The binder covers a largely nonpolar stretch of β-sheet, along with adjoining loops and one side of a helix, on a DHHA1 domain-containing protein from Actinomycetes. It is an antibody Fv, made of heavy and light variable domains.

Target sequence: GRPAAVALAGISSDTGKPVIFVAVNGPAQDSGIKAGDLVRSASVILGGGGGGKPDFAQGGGQDARKIGEALRAVEQQVRSQQVSEA

Starting design: VH: QVQLVQSGAEVKKPGSSVKVSCKASGGTLSSYIISWVRQAPGQGLEWMGGILFGFDKTNYAQKFQGRVTITADESTSTAYMELSSLRSEDTAVYYCARTNGPRGGVGILGKLALAIWGQGTTVTVSS VL: QSALTQPASVSASPGQSITISCTGTSSDVGNLFFVSWYQQHPGKAPKLLIFDVSKRPSGVSHRFSGSKSGNTASLTISGLQAEDEADYYCSSILTPLNLVFGTGTKVTVL

Binder residues carry H: (heavy) or L: (light), and target residues have no prefix. Numbering is sequential along each chain. All structures and effects on binding are computed estimates, untested by experiment. Each round alters the reference, the best design so far, and is compared with it.

## Round 1

Q: H:Gly54 in CDR-H2 grazes Asn25, while L:Pro96 in CDR-L3 rests on Leu8, Phe21 and Phe56. What do H:Gly54Arg and L:Pro96Asp do together?

A: The variant ranks far worse and is dropped. No reliable pose emerges, so new contacts are unknown. A carboxylate plausibly suits the proline's oily patch poorly, but the arginine may share the blame.

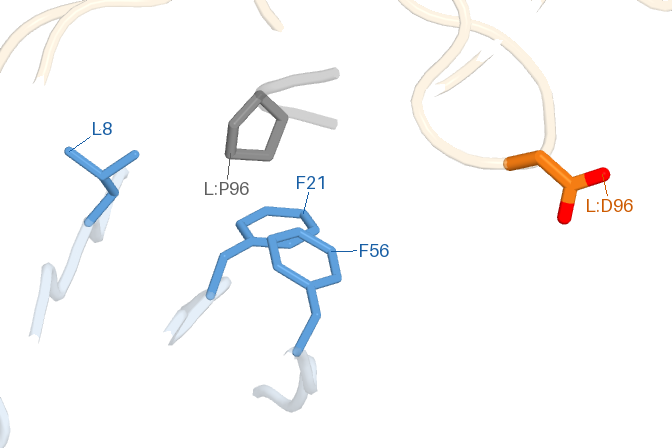
L:Pro96Asp is overlaid on the earlier pose near Leu8, Phe21 and Phe56, with the old side chain gray, the new orange and target residues blue. Dashes in these pictures mark polar contacts in a single prediction; the text counts only contacts that most of the models share.

## Round 2

Q: H:Ile108 in CDR-H3 only brushes Ala9 and Leu71. How does H:Ile108Tyr fare?

A: It is superior by the score and becomes the reference. The tyrosine lies against Ile67 and Leu71 on the helix, and H:Leu109 gains contact with Leu8. The longer side chain probably covers nonpolar surface that isoleucine hardly reaches.

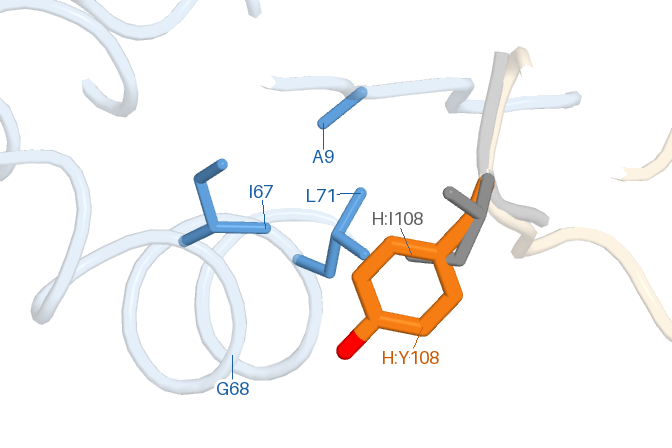
H:Ile108Tyr is shown with Ala9, Ile67, Gly68 and Leu71.

## Round 3

Q: In CDR-H2, H:Leu52 skims Val6 and Ala23, and H:Phe55 covers Ala4 through Val6 and Ala23 through Asn25. What follows from H:Leu52Phe with H:Phe55Leu?

A: The pair ranks about the same, so the reference stands. H:Phe52 settles against Val6, Leu8 and Ala23, while H:Leu55 gives up Ala5 and Val24. The gain and loss may cancel.

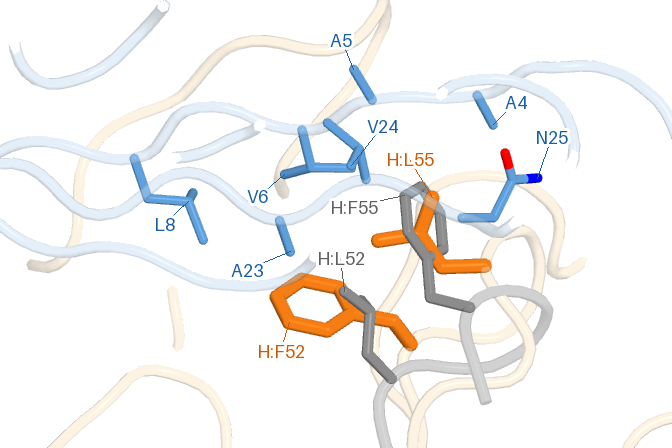
H:Leu52Phe and H:Phe55Leu appear with Ala4, Val6, Leu8, Ala23 and Asn25.

## Round 4

Q: L:Leu32 in CDR-L1 makes glancing contact with Ser13. What is the effect of L:Leu32Arg?

A: The swap is predicted to be harmless but brings no gain, and is not kept. The arginine hydrogen-bonds to Ser13 through its backbone, as leucine does in the starting model, so the side chain seems to matter little.

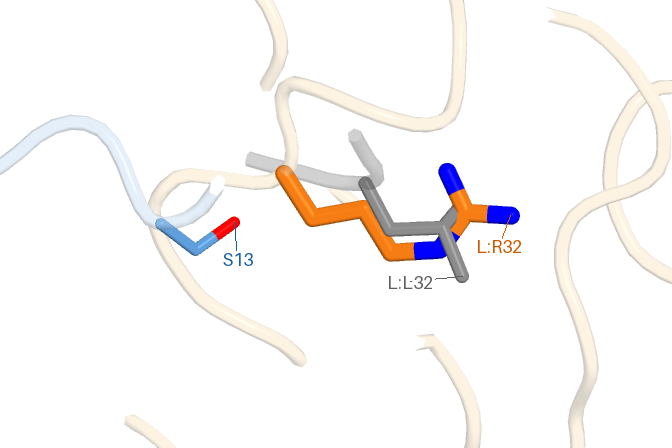
L:Leu32Arg is drawn beside Ser13.

## Round 5

Q: H:Ser31 in CDR-H1 barely reaches Val6, and H:Leu52 lightly touches Val6 and Ala23. How do H:Ser31Ile and H:Leu52Arg rank?

A: They rank much worse and are discarded. The isoleucine remains peripheral and the arginine presses on Val6, while H:Lys57 loses Phe56 and H:Pro102 loses Val6. A charge on this nonpolar patch may unsettle its neighbors, though neither swap is tested alone.

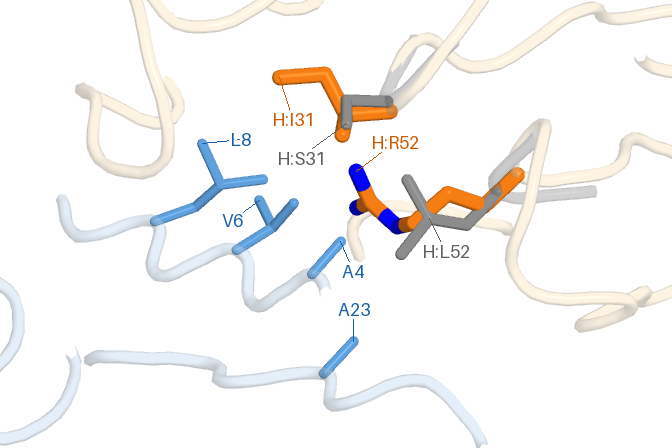
H:Leu52Arg and H:Ser31Ile are shown with Ala4, Val6, Leu8 and Ala23.

## Round 6

Q: In CDR-L1, L:Phe33 leans on Ser12, and L:Phe34 on Gly10 and Ile11. What happens with L:Phe33Asn and L:Phe34Tyr?

A: Together they are expected to enhance affinity, and both enter the reference. L:Asn33 contacts Ile11 and hydrogen-bonds to the Ser12 backbone. L:Tyr34 keeps the ring's packing and adds a bond to the Ile11 backbone. Pairing with the strand's polar groups likely outweighs H:Leu109 losing Leu8 and Phe21, but the credit cannot be divided.

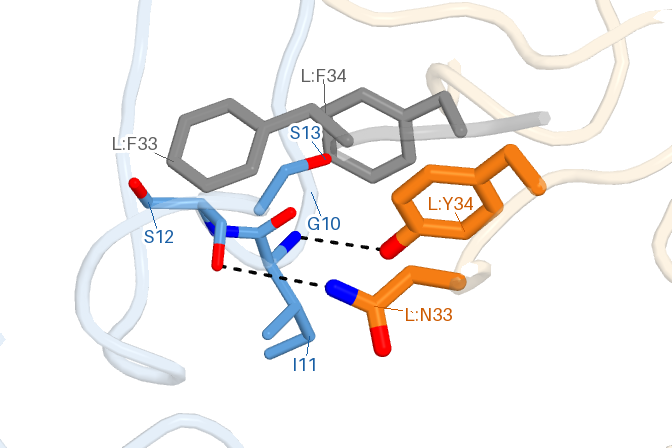
L:Phe33Asn and L:Phe34Tyr appear along Gly10, Ile11, Ser12 and Ser13.

## Round 7

Q: H:Leu112 in CDR-H3 sits against Leu8. What does H:Leu112Phe do?

A: It is markedly inferior by the score and is rejected. Phenylalanine still meets Leu8, H:Gly105 gains a backbone bond with Ala5, and H:Val106 reaches Ala7. These contacts do not explain the drop; perhaps the larger ring strains the loop.

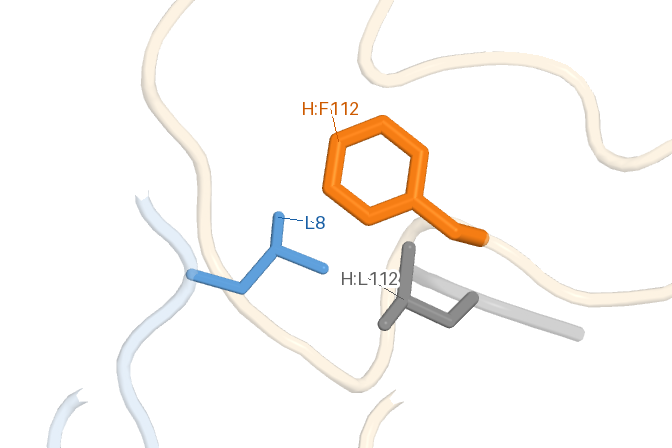
H:Leu112Phe is drawn next to Leu8.

## Round 8

Q: H:Gly105 in CDR-H3 forms a backbone-to-backbone hydrogen bond with Ala7. How does H:Gly105Phe compare?

A: It is predicted to be harmful, so glycine stays. The bond survives and the ring reaches Ala5, Glu75, Val78 and Arg79. However, H:Tyr108 trades Ile67 and Leu71 for Gly10, and L:Asn33 shifts from Ile11 toward Ser13. The added bulk apparently displaces more useful contacts.

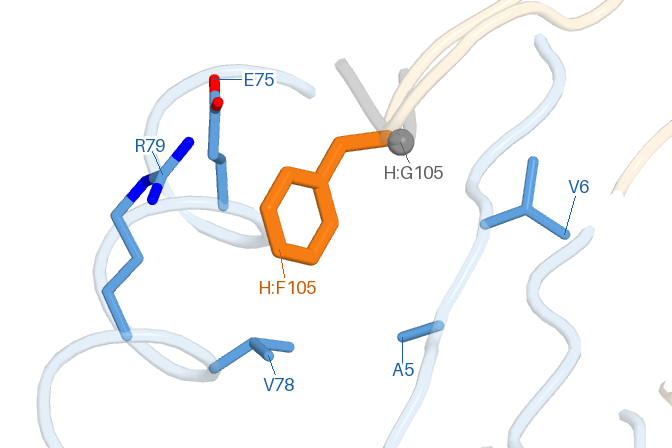
H:Gly105Phe is shown among Ala5, Glu75, Val78 and Arg79.

## Round 9

Q: H:Tyr108 lies on Ile67 and Leu71, while L:Gly30 in CDR-L1 grazes Ser13. What comes of H:Tyr108Arg plus L:Gly30Pro?

A: This variant ranks better and takes over as the reference. The arginine retains only Ile67, and the proline nestles against Ser13 and Asp14. L:Asn31 gains contact with Gly16 and a bond to the Asp14 backbone, although L:Asn33 loses its Ser12 bond and H:Leu109 its packing on Ala9. Proline may steady CDR-L1 against the target loop, but neither swap is isolated.

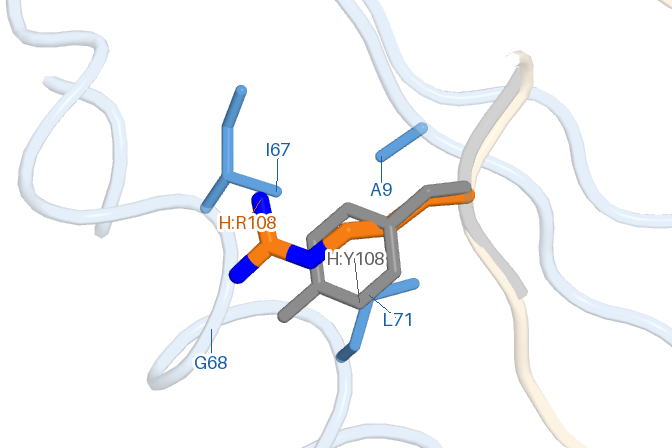
H:Tyr108Arg appears with Ala9, Ile67, Gly68 and Leu71.

## Round 10

Q: L:Asn31 hydrogen-bonds to the backbone of Ser13 and Asp14 and touches Gly16. L:Tyr34 packs against Gly10 and Ile11 and bonds to the Ile11 backbone. What do L:Asn31Arg and L:Tyr34Phe do?

A: The pair is expected to reduce affinity and is set aside. Arginine forms a salt bridge with Asp14, phenylalanine adds Val19, and H:Leu109 packs more widely. Yet both positions lose their bonds to the target backbone, L:Pro30 leaves the loop, and H:Val106 loses Leu71. The salt bridge seems insufficient compensation.

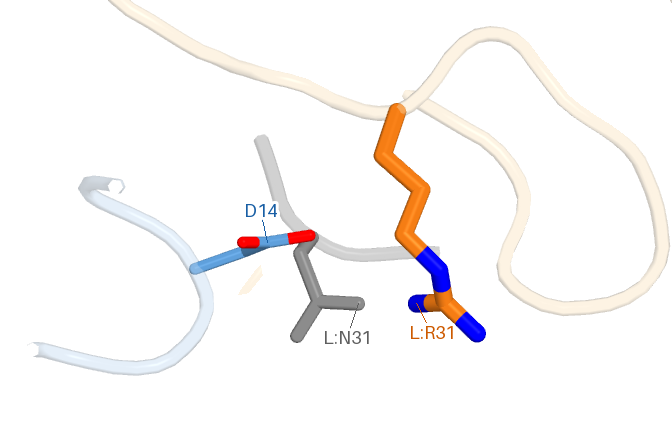
L:Asn31Arg is shown near Asp14, with the old binder overlaid on the new pose.

## Round 11

Q: H:Val106 in CDR-H3 touches Leu71 and Glu75, and L:Pro96 touches Leu8 and Phe21. How do H:Val106Leu and L:Pro96Asp fare?

A: They are inferior by the score, leaving the reference unchanged. Leucine keeps valine's partners, but aspartate finds no lasting contact. L:Leu97 replaces L:Thr95 on Phe21, and CDR-L1 loses some packing. As in round 1, aspartate on a nonpolar patch is the suspect, again without being isolated.

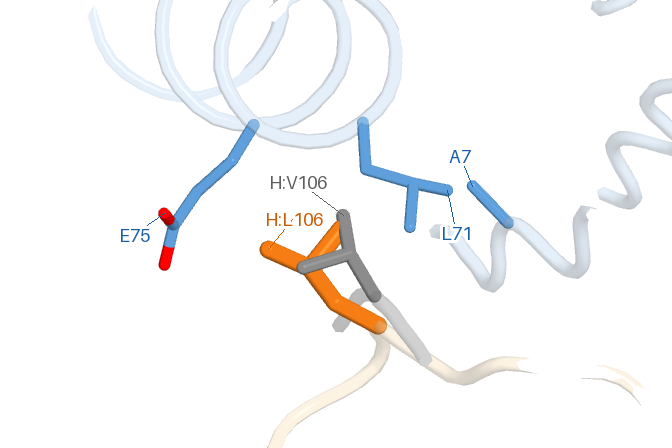
H:Val106Leu is drawn with Ala7, Leu71 and Glu75.

## Round 12

Q: L:Thr95 in CDR-L3 rests on Phe21. What does L:Thr95Pro change?

A: The ranking hardly moves, and threonine is retained. Proline contacts Asp14 instead. H:Leu52 and H:Leu109 gain packing and L:Ile93 bonds to Ser13, while H:Val106 loses Leu71 and L:Pro96 loses Leu8. The rearrangement looks like an even trade.

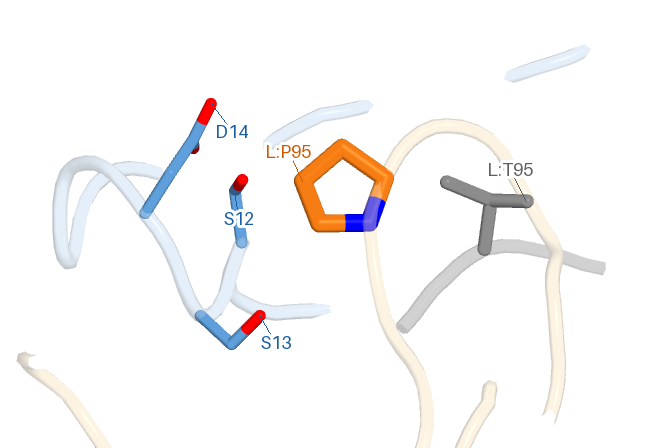
L:Thr95Pro appears near Ser12, Ser13 and Asp14, with the old binder overlaid on the new pose.

## Round 13

Q: H:Ser31 only skims Ala4 and Val6. How does H:Ser31Ala rank?

A: It ranks level with the reference and is not adopted. Alanine makes no consistent target contact, suggesting that the serine contributes little at this rim of the interface.

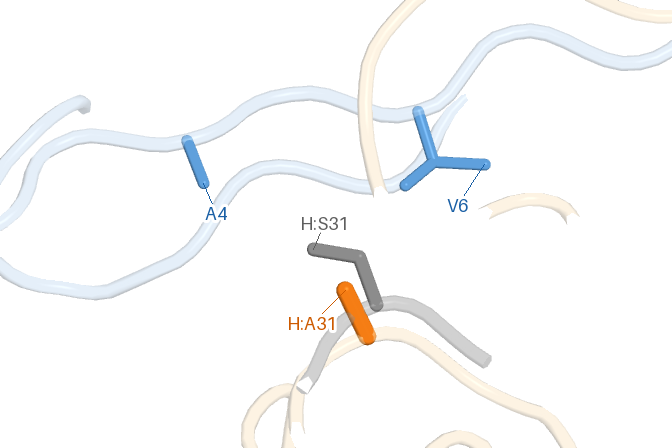
H:Ser31Ala is shown beside Ala4 and Val6.

## Round 14

Q: L:Tyr34 covers Gly10 and Ile11 and hydrogen-bonds to the Ile11 backbone. What is the effect of L:Tyr34Arg?

A: The swap is predicted to be neutral, and tyrosine stays. Arginine loses the packing but preserves the bond. L:Asn33 also bonds to the Ile11 backbone, and H:Leu109 picks up Ala9 and Phe21. A hydrogen-bond donor may matter more here than a ring.

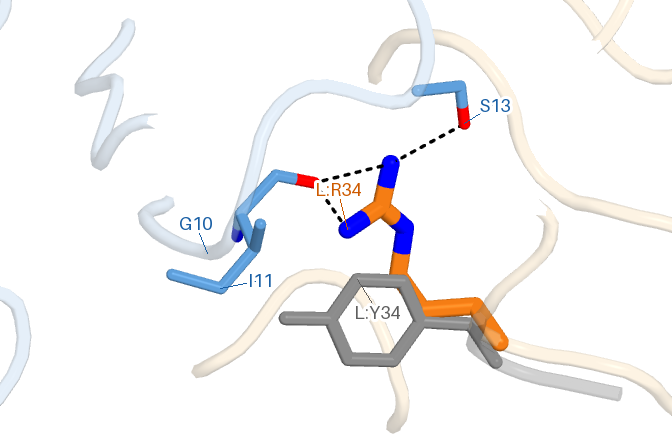
L:Tyr34Arg is drawn with Gly10, Ile11 and Ser13.

## Round 15

Q: H:Arg108 leans on Ile67, and L:Tyr34 both packs and hydrogen-bonds along Gly10 and Ile11. What follows from H:Arg108Ser with L:Tyr34Phe?

A: The combination ranks worse and is dropped. Serine falls short of the helix, just brushing Leu8 and Ala9, and phenylalanine packs without the Ile11 bond. L:Pro30 and L:Asn31 loosen their hold on the target loop, and a new salt bridge from H:Lys57 to Asp55 does not make up the difference. Lost reach, the lost hydroxyl or both could be responsible.

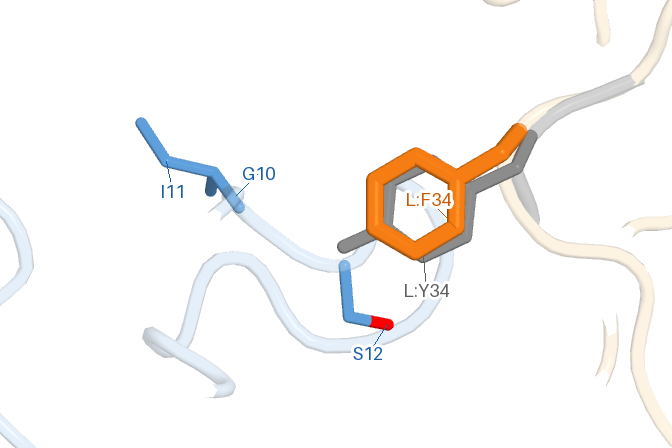
L:Tyr34Phe appears with Gly10, Ile11 and Ser12, with the old binder overlaid on the new pose.

## Round 16

Q: H:Leu109 in CDR-H3 pairs backbones with Ala9 and touches Gly10. L:Asn31 bonds to Ser13 and Asp14 and contacts Gly16. How do H:Leu109Tyr and L:Asn31Val compare?

A: They are about equal to the reference by the score and are not kept. Tyrosine holds the Ala9 bond and spreads over Leu8 through Gly10, Val19 and Phe21. Valine keeps the packing and the backbone pairing with Ser13 but cannot make side-chain hydrogen bonds. Wider packing may offset that loss.

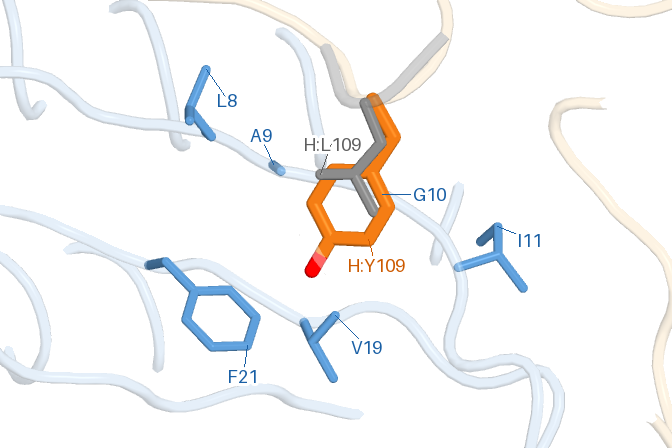
H:Leu109Tyr is shown with Leu8, Ala9, Gly10, Val19 and Phe21.

## What the target wants

The best design overall comes from round 9. It carries H:Ile108Arg, L:Gly30Pro, L:Phe33Asn and L:Phe34Tyr, ranks far better than the start, and has a confidently predicted interface.

Final design: VH: QVQLVQSGAEVKKPGSSVKVSCKASGGTLSSYIISWVRQAPGQGLEWMGGILFGFDKTNYAQKFQGRVTITADESTSTAYMELSSLRSEDTAVYYCARTNGPRGGVGRLGKLALAIWGQGTTVTVSS VL: QSALTQPASVSASPGQSITISCTGTSSDVPNLNYVSWYQQHPGKAPKLLIFDVSKRPSGVSHRFSGSKSGNTASLTISGLQAEDEADYYCSSILTPLNLVFGTGTKVTVL

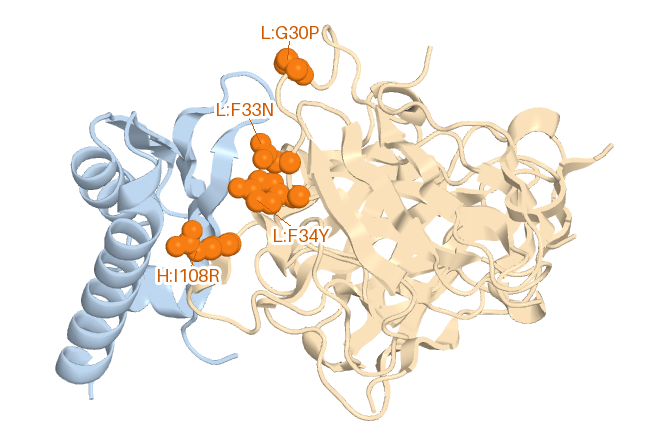
The whole final complex has the target in pale blue, the binder in pale orange and the side chains that differ from the start as orange spheres.

The predictions favor a binder that pairs with the target's backbone and covers the nonpolar surface beside it. H:Gly105, H:Gly107 and H:Leu109 supply backbone bonds to Ala7 and Ala9. Nonpolar side chains at H:Phe55, H:Pro102, H:Leu112 and L:Pro96 cover the sheet around Val6, Leu8, Phe21 and Ala23, flanked by H:Lys57 on Phe56 and L:Thr95 on Phe21. On the helix, H:Val106 meets Leu71 and Glu75, and the models prefer a side chain at H:108 long enough to reach Ile67, such as tyrosine or arginine.

In CDR-L1, they favor a donor at L:34, tyrosine or arginine, for the Ile11 backbone, with L:Pro30 and L:Asn31 fitted against the Ser13 and Asp14 loop.

The predictions argue against phenylalanine at H:105 or H:112, each tested alone. On the weaker evidence of paired swaps, they also discourage charge at H:52 or L:96 and giving up hydrogen bonds to the target backbone for a salt bridge with Asp14.